Biochemist: The target is a DUF2524 family protein from Bacillaceae, or possibly one domain of it. Its sequence is: MVTNNELEHFLNKVQSVVDQGLDELLETKMIRENDPSDYSYIQFQLHELVEESDQLMKKFPDQHEQLSDVQQKIKEIQEVMVKGIF

The starting design is an 83-residue minibinder: MSESESERRLRRRKALIAIPIAFILLLVEASNSPELEEAAEEAAEETKEKAENAESEEELEKVIDQTEELVIEVKKELEKLKN

What does the site look like?

Structural biologist: It is mostly helical. The target offers nonpolar residues such as Val18, Leu22, Leu25, Ile77 and Met81, a loop around Ile31, and charges including Asp19, Asp23 and Lys73. Every structure and outcome here is a model's prediction, with no laboratory measurement behind it.

Biochemist: The first step makes two replacements in the binder, Leu16Met and Glu52Met. Leu16, in helix 1, touches target Ile31, Asn34 and Pro36, while Glu52, in helix 2, touches target Phe86. What happens?

Structural biologist: The design scores about level with the start, which remains the baseline, our best so far. Met16 keeps only Pro36, and Met52 still meets Phe86. New contacts elsewhere may offset the losses.

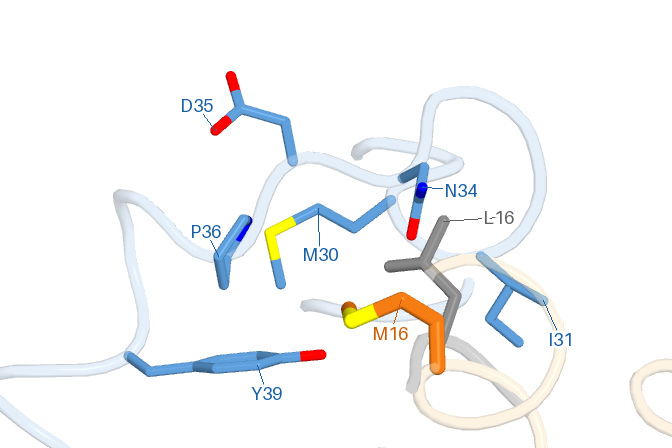
Leu16Met near target Ile31, Asn34 and Pro36, with the old side chain gray, the new one orange and target residues blue. Dashes in these pictures mark polar contacts in a single prediction; a bond that most other predictions lack is treated as absent in the text.

Biochemist: Glu61, in binder helix 3, forms a salt bridge with target Arg32. What about Glu61Asn?

Structural biologist: The modelled interface holds steady, and the baseline stays. Neutral Asn61 has no lasting target contact, so that bridge seems dispensable.

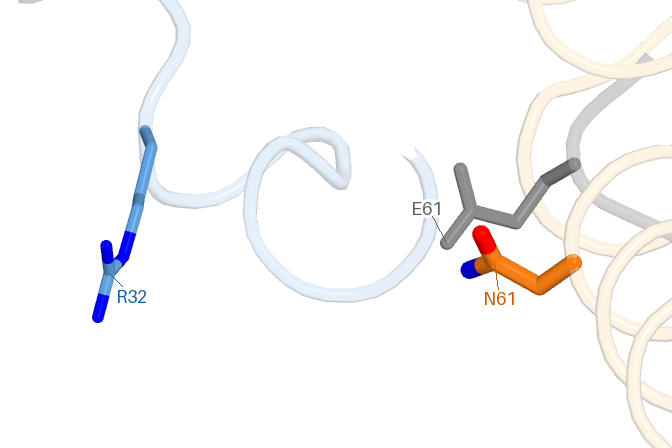
Glu61Asn beside target Arg32.

Biochemist: Next come Arg9Gly and Ile64Arg. Arg9, in helix 1, has no steady target contact, and Ile64, in helix 3, rests against target Ile31.

Structural biologist: They score much like the baseline and are dropped. Gly9 makes no steady contact either. Arg64 lies against target Ile31 and Arg32 and hydrogen-bonds to their backbone, without evident benefit.

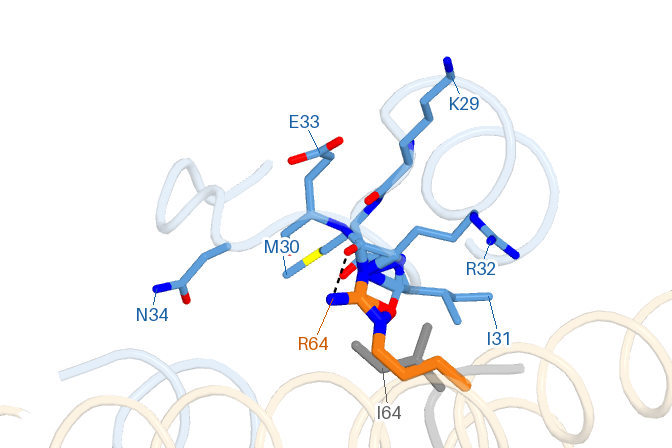
Ile64Arg beside the target stretch from Lys29 to Asn34.

Biochemist: Pro20, within binder helix 1, touches target Leu25. How does Pro20Thr fare?

Structural biologist: The modelled interface improves, making this the baseline. Thr20 meets target Ile31 instead, and binder Leu16 and Ala30 gain target Ile85 and Val14, although Ile19 loses target Tyr39. Proline cannot donate a helical backbone hydrogen bond, so removing it may let the helix settle better.

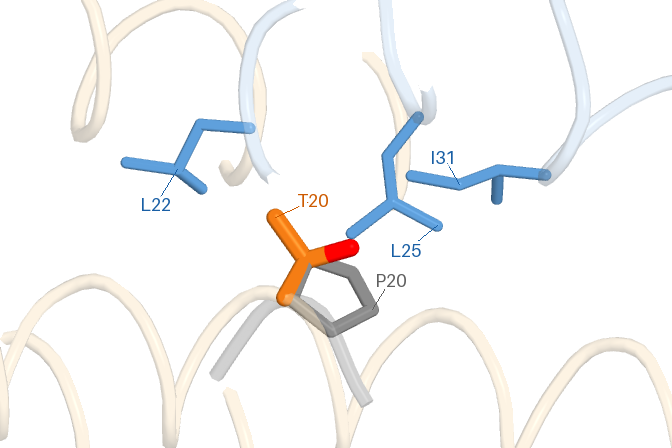
Pro20Thr with target Leu22, Leu25 and Ile31.

Biochemist: Now Arg13Leu with Val71Thr. Arg13, in helix 1, hydrogen-bonds to the backbone of target Ile31. Val71, in helix 3, touches target Leu22 and Leu26.

Structural biologist: There is no appreciable change, so neither is kept. Leu13 only grazes Ile31. Thr71 retains both leucines, probably because threonine is shaped like valine.

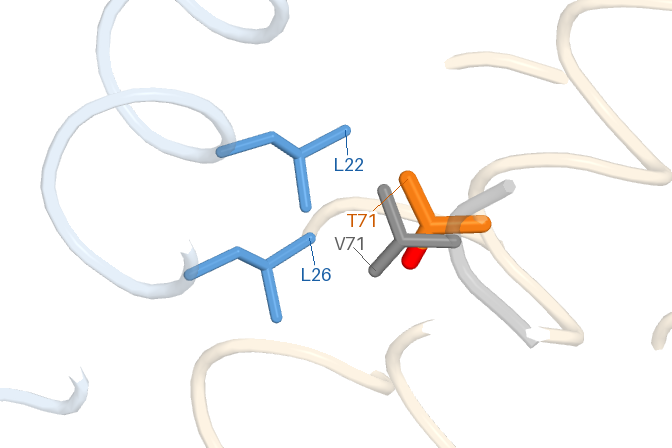
Val71Thr with target Leu22 and Leu26.

Biochemist: Lys75, in binder helix 3, forms salt bridges with target Asp19 and Asp23 and touches Leu22. What does Lys75Arg do?

Structural biologist: It scores far below the baseline and is discarded. The binder adopts a different pose, in which Arg75 has no steady target contact. The charge is conserved, and the contacts don't explain the shift.

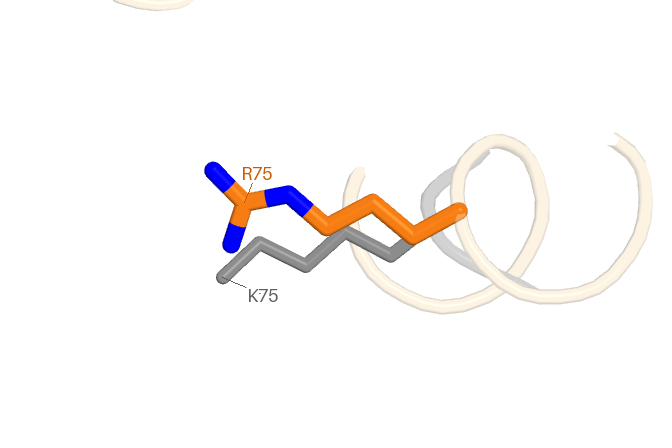
Lys75Arg, with the old binder laid onto the new pose and no target residue close enough to draw.

Biochemist: Then Ile19Leu and Glu37Leu. Ile19, in helix 1, contacts target Val80 and Met81, while Glu37, in helix 2, just brushes target Lys73.

Structural biologist: This pair scores above the baseline and replaces it. Leu19 keeps both partners and adds target Leu25, Tyr39 and Ile85, whereas Leu37 still only brushes Lys73. Binder Arg9 and Arg13 gain hydrogen bonds to the target loop, though Lys75 loses target Asp23. Leucine's branch lies farther from the backbone and may fill this nonpolar patch better, but the two replacements aren't separated.

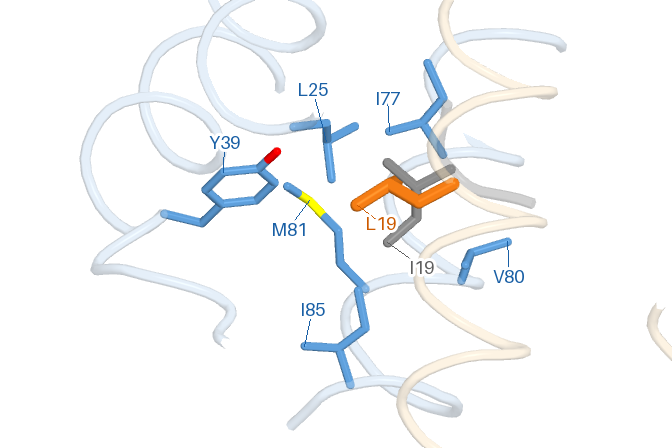
Ile19Leu among target Leu25, Tyr39, Ile77, Val80, Met81 and Ile85.

Biochemist: Ala15, in binder helix 1, sits against target Gly84. And with Ala15Gly?

Structural biologist: The modelled interface is essentially unchanged, and alanine stays. Gly15 only skims target Val80, Gly84 and Ile85, suggesting that the methyl contributes little.

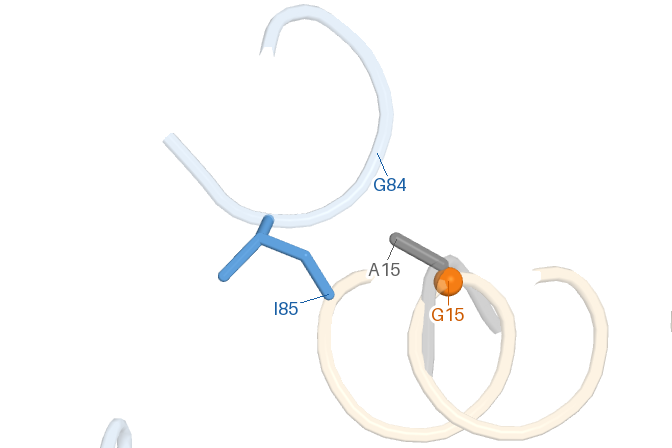
Ala15Gly near target Gly84 and Ile85.

Biochemist: Binder Arg9 now has a backbone hydrogen bond with target Asn34. What follows from Arg9Lys?

Structural biologist: It ties with the baseline, roughly, and isn't adopted. Lys9 has no steady target contact, so that bond appears to matter little.

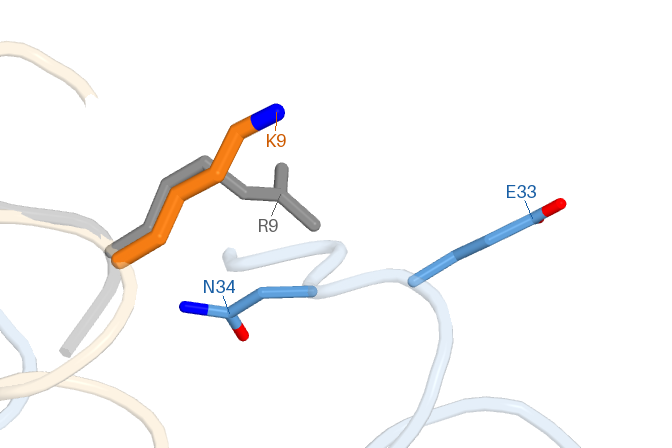
Arg9Lys near target Glu33 and Asn34.

Biochemist: Lys75Arg comes up again, on the present baseline, where Lys75 pairs only with target Asp19.

Structural biologist: This time it scores about even, and the baseline stands. Arg75 bridges to both Asp19 and Asp23, hydrogen-bonds to the Asp19 backbone and touches target Leu22. Its broad charged group can serve both carboxylates, so the earlier drop may reflect that background or an unsteady prediction.

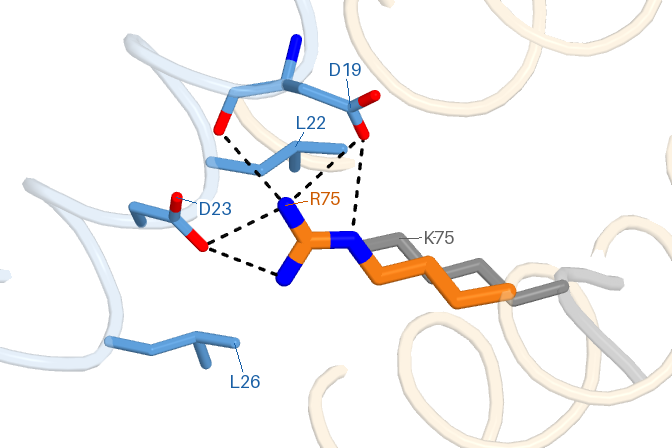
Lys75Arg with target Asp19, Leu22, Asp23 and Leu26.

Biochemist: Binder Arg13 hydrogen-bonds to the backbone of target Ile31 and Arg32, and leans on Arg32 and Asn34. How about Arg13Lys?

Structural biologist: The modelled interface is no better and no worse, so arginine remains. Lys13 lacks steady target contacts, and binder Leu16 loses target Ile31, Asn34 and Ile85. These loop contacts again look expendable.

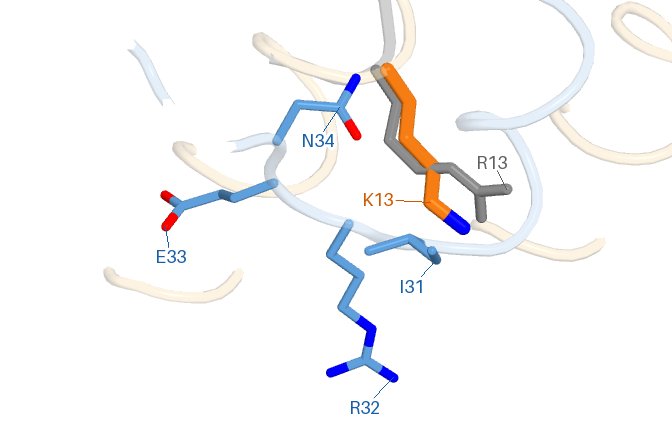
Arg13Lys beside target Ile31, Arg32, Glu33 and Asn34.

Biochemist: Next are Leu19Ser and Glu29Lys, both in helix 1. Leu19 fills the patch around target Tyr39 and Met81. Glu29 touches target Asp69, Val70 and Lys73, close to a like charge on Asp69 but salt-bridged to Lys73.

Structural biologist: The modelled interface deteriorates sharply, and both are rejected. Ser19 keeps only Tyr39, now with a hydrogen bond. Lys29 pairs with target Glu76 instead of Lys73. Lost nonpolar packing and a reversed charge near Lys73 are both plausible causes.

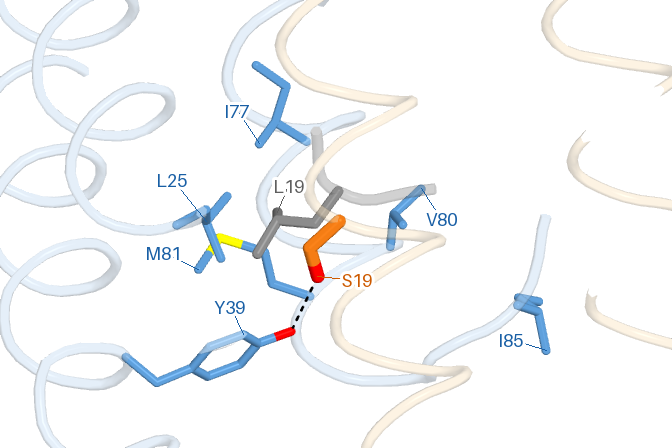
Leu19Ser among target Leu25, Tyr39, Ile77, Val80, Met81 and Ile85.

Biochemist: Now Leu27Ala together with Lys75Arg. Leu27, in helix 1, touches target Gln15 and Val18, and Lys75 still pairs with target Asp19.

Structural biologist: The modelled interface improves, and both enter the baseline. Ala27 retains Val18 and makes a backbone hydrogen bond with Gln15. Arg75 reaches target Asp19, Asp23 and Leu22. Since Lys75Arg alone is neutral on the same background, the gain points to Ala27 or the combination. A smaller side chain may let the helix sit closer.

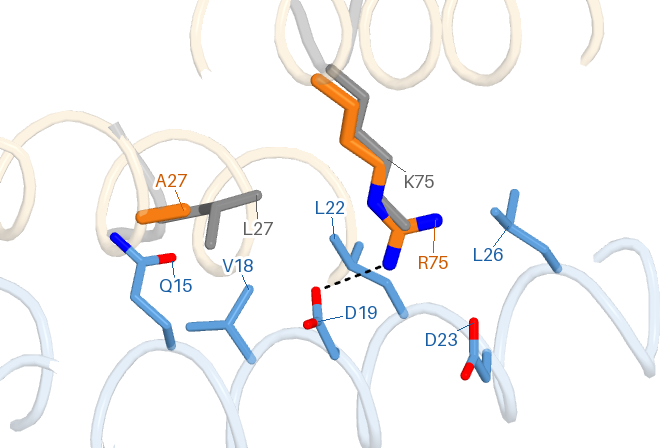
Lys75Arg and Leu27Ala with target Gln15, Val18, Asp19, Leu22, Asp23 and Leu26.

Biochemist: Ala30, in helix 1, touches target Val14, while Glu45, in helix 2, has no steady target contact. What do Ala30Leu and Glu45Ala give?

Structural biologist: A design that scores below the baseline and is set aside. Leu30 adds target Gln15, and Ala45 makes no steady contact. However, binder Leu25, Leu26 and Ala27 lose their links to target Lys73, Ile74 and Gln15, respectively. The added bulk may wedge the helix away.

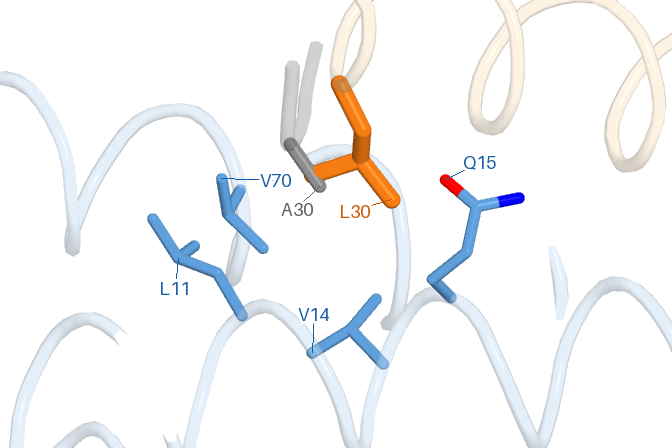
Ala30Leu with target Leu11, Val14, Gln15 and Val70.

Biochemist: And Ala30Leu with Ile64Val? Ala30 rests on target Val14 as before, and Ile64 now only grazes target Met30.

Structural biologist: The modelled interface deteriorates, so the baseline holds. Val64 meets target Ile31 and Arg32, and Leu30 touches Val14 and Gln15. Binder Leu25 again loses target Lys73, and binder Leu26 loses target Val14 and Ile74. The repeated pattern implicates Leu30, though it never appears alone.

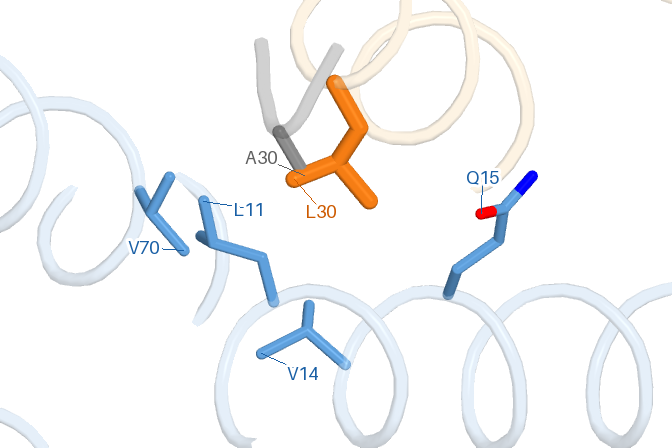
Ala30Leu, from the variant with Ile64Val, near target Leu11, Val14, Gln15 and Val70.

Biochemist: Then Leu19Ile with Asn32Arg. Leu19 contacts target Leu25, Tyr39, Val80 and Met81. Asn32, in a binder loop, lightly touches target Gln66.

Structural biologist: That scores far below the baseline, and neither is retained. The pose changes, leaving both new residues without steady target contacts. The contacts can't tell us which is responsible.

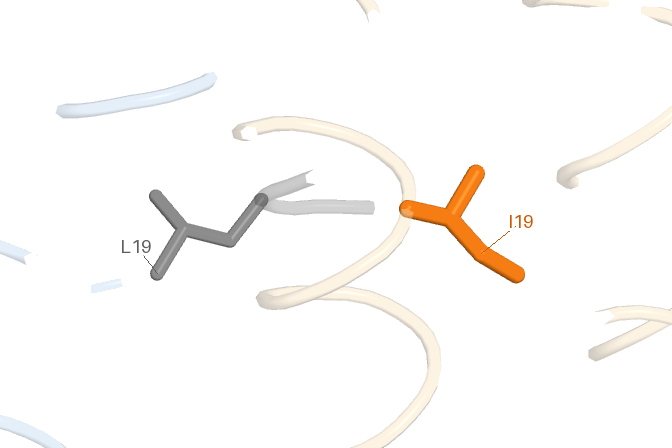
Leu19Ile, with the old binder laid onto the new pose and no target residue near enough to draw.

Biochemist: What about Leu19Ile with Leu16Val? Leu19 has those same partners, and Leu16 touches target Leu25, Met30 and Ile85.

Structural biologist: The modelled interface deteriorates greatly, leaving the baseline in place. In an altered pose, Val16 meets target Gln15 and Ile19 has no steady partner. Both new side chains branch next to the backbone, which may suit this helix poorly. Ile19 is common to both drops, but earlier baselines accommodate it, so any penalty probably depends on context.

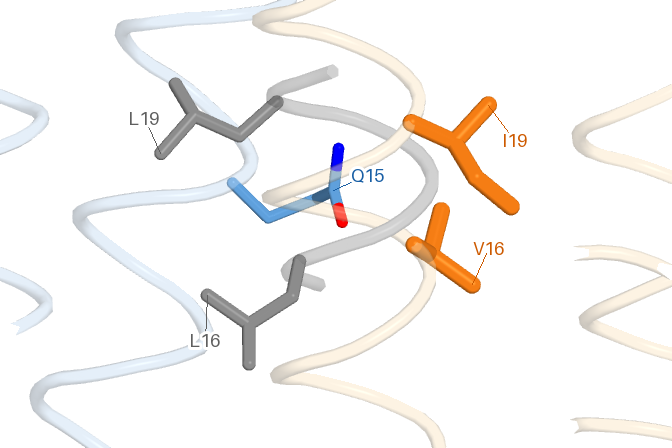
Leu16Val and Leu19Ile near target Gln15, with the old binder laid onto the new pose.

Biochemist: Ile72, in binder helix 3, has no steady target contact. What does Ile72Tyr do?

Structural biologist: It scores on a par with the baseline and isn't kept. Tyr72 finds no lasting partner either, which probably explains the indifference.

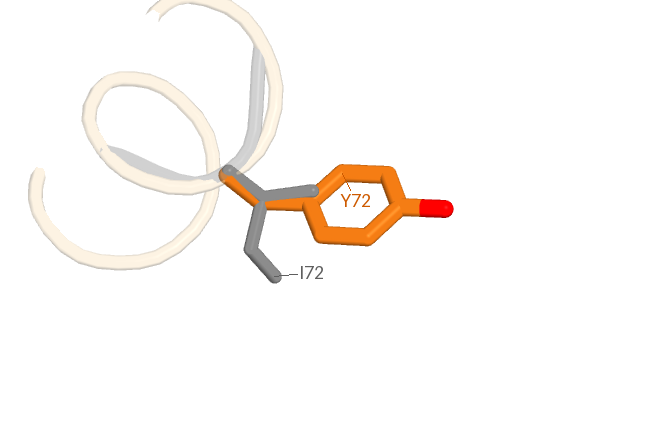
Ile72Tyr, with no target residue close enough to draw.

Biochemist: Which design is best overall?

Structural biologist: The one carrying Ile19Leu, Pro20Thr, Leu27Ala, Glu37Leu and Lys75Arg. It scores far above the start, with a confidently predicted interface. Its sequence is: MSESESERRLRRRKALIALTIAFILLAVEASNSPELLEAAEEAAEETKEKAENAESEEELEKVIDQTEELVIEVRKELEKLKN

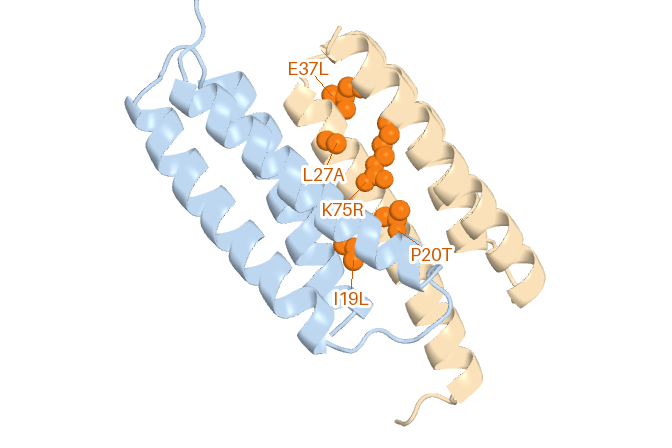
The final complex, with the target pale blue, the binder pale orange and side chains that differ from the start as orange spheres.

Biochemist: So what does this target want from a binder?

Structural biologist: The predictions favor a nonpolar face on helix 1. Leu19 covers target Leu25, Tyr39, Val80 and Met81, with Leu16 alongside. Binder Phe23 and Leu26 reach target Val18, Ile77 and their neighbors, although neither is ever varied. Threonine is preferred to proline at binder position 20, and small alanines appear to suit 27 and 30, facing target Val18 and Val14.

Around that core, the favored design pairs Glu29 and Glu41 with target Lys73, and Arg75 with target Asp19 and Asp23, while Val71 covers target Leu22 and Leu26. Polar contacts with the target loop make little predicted difference. The predictions argue against bulk at binder position 30 and, in the combinations tried, against serine or a return to isoleucine at 19, valine at 16, lysine at 29 and arginine at 32.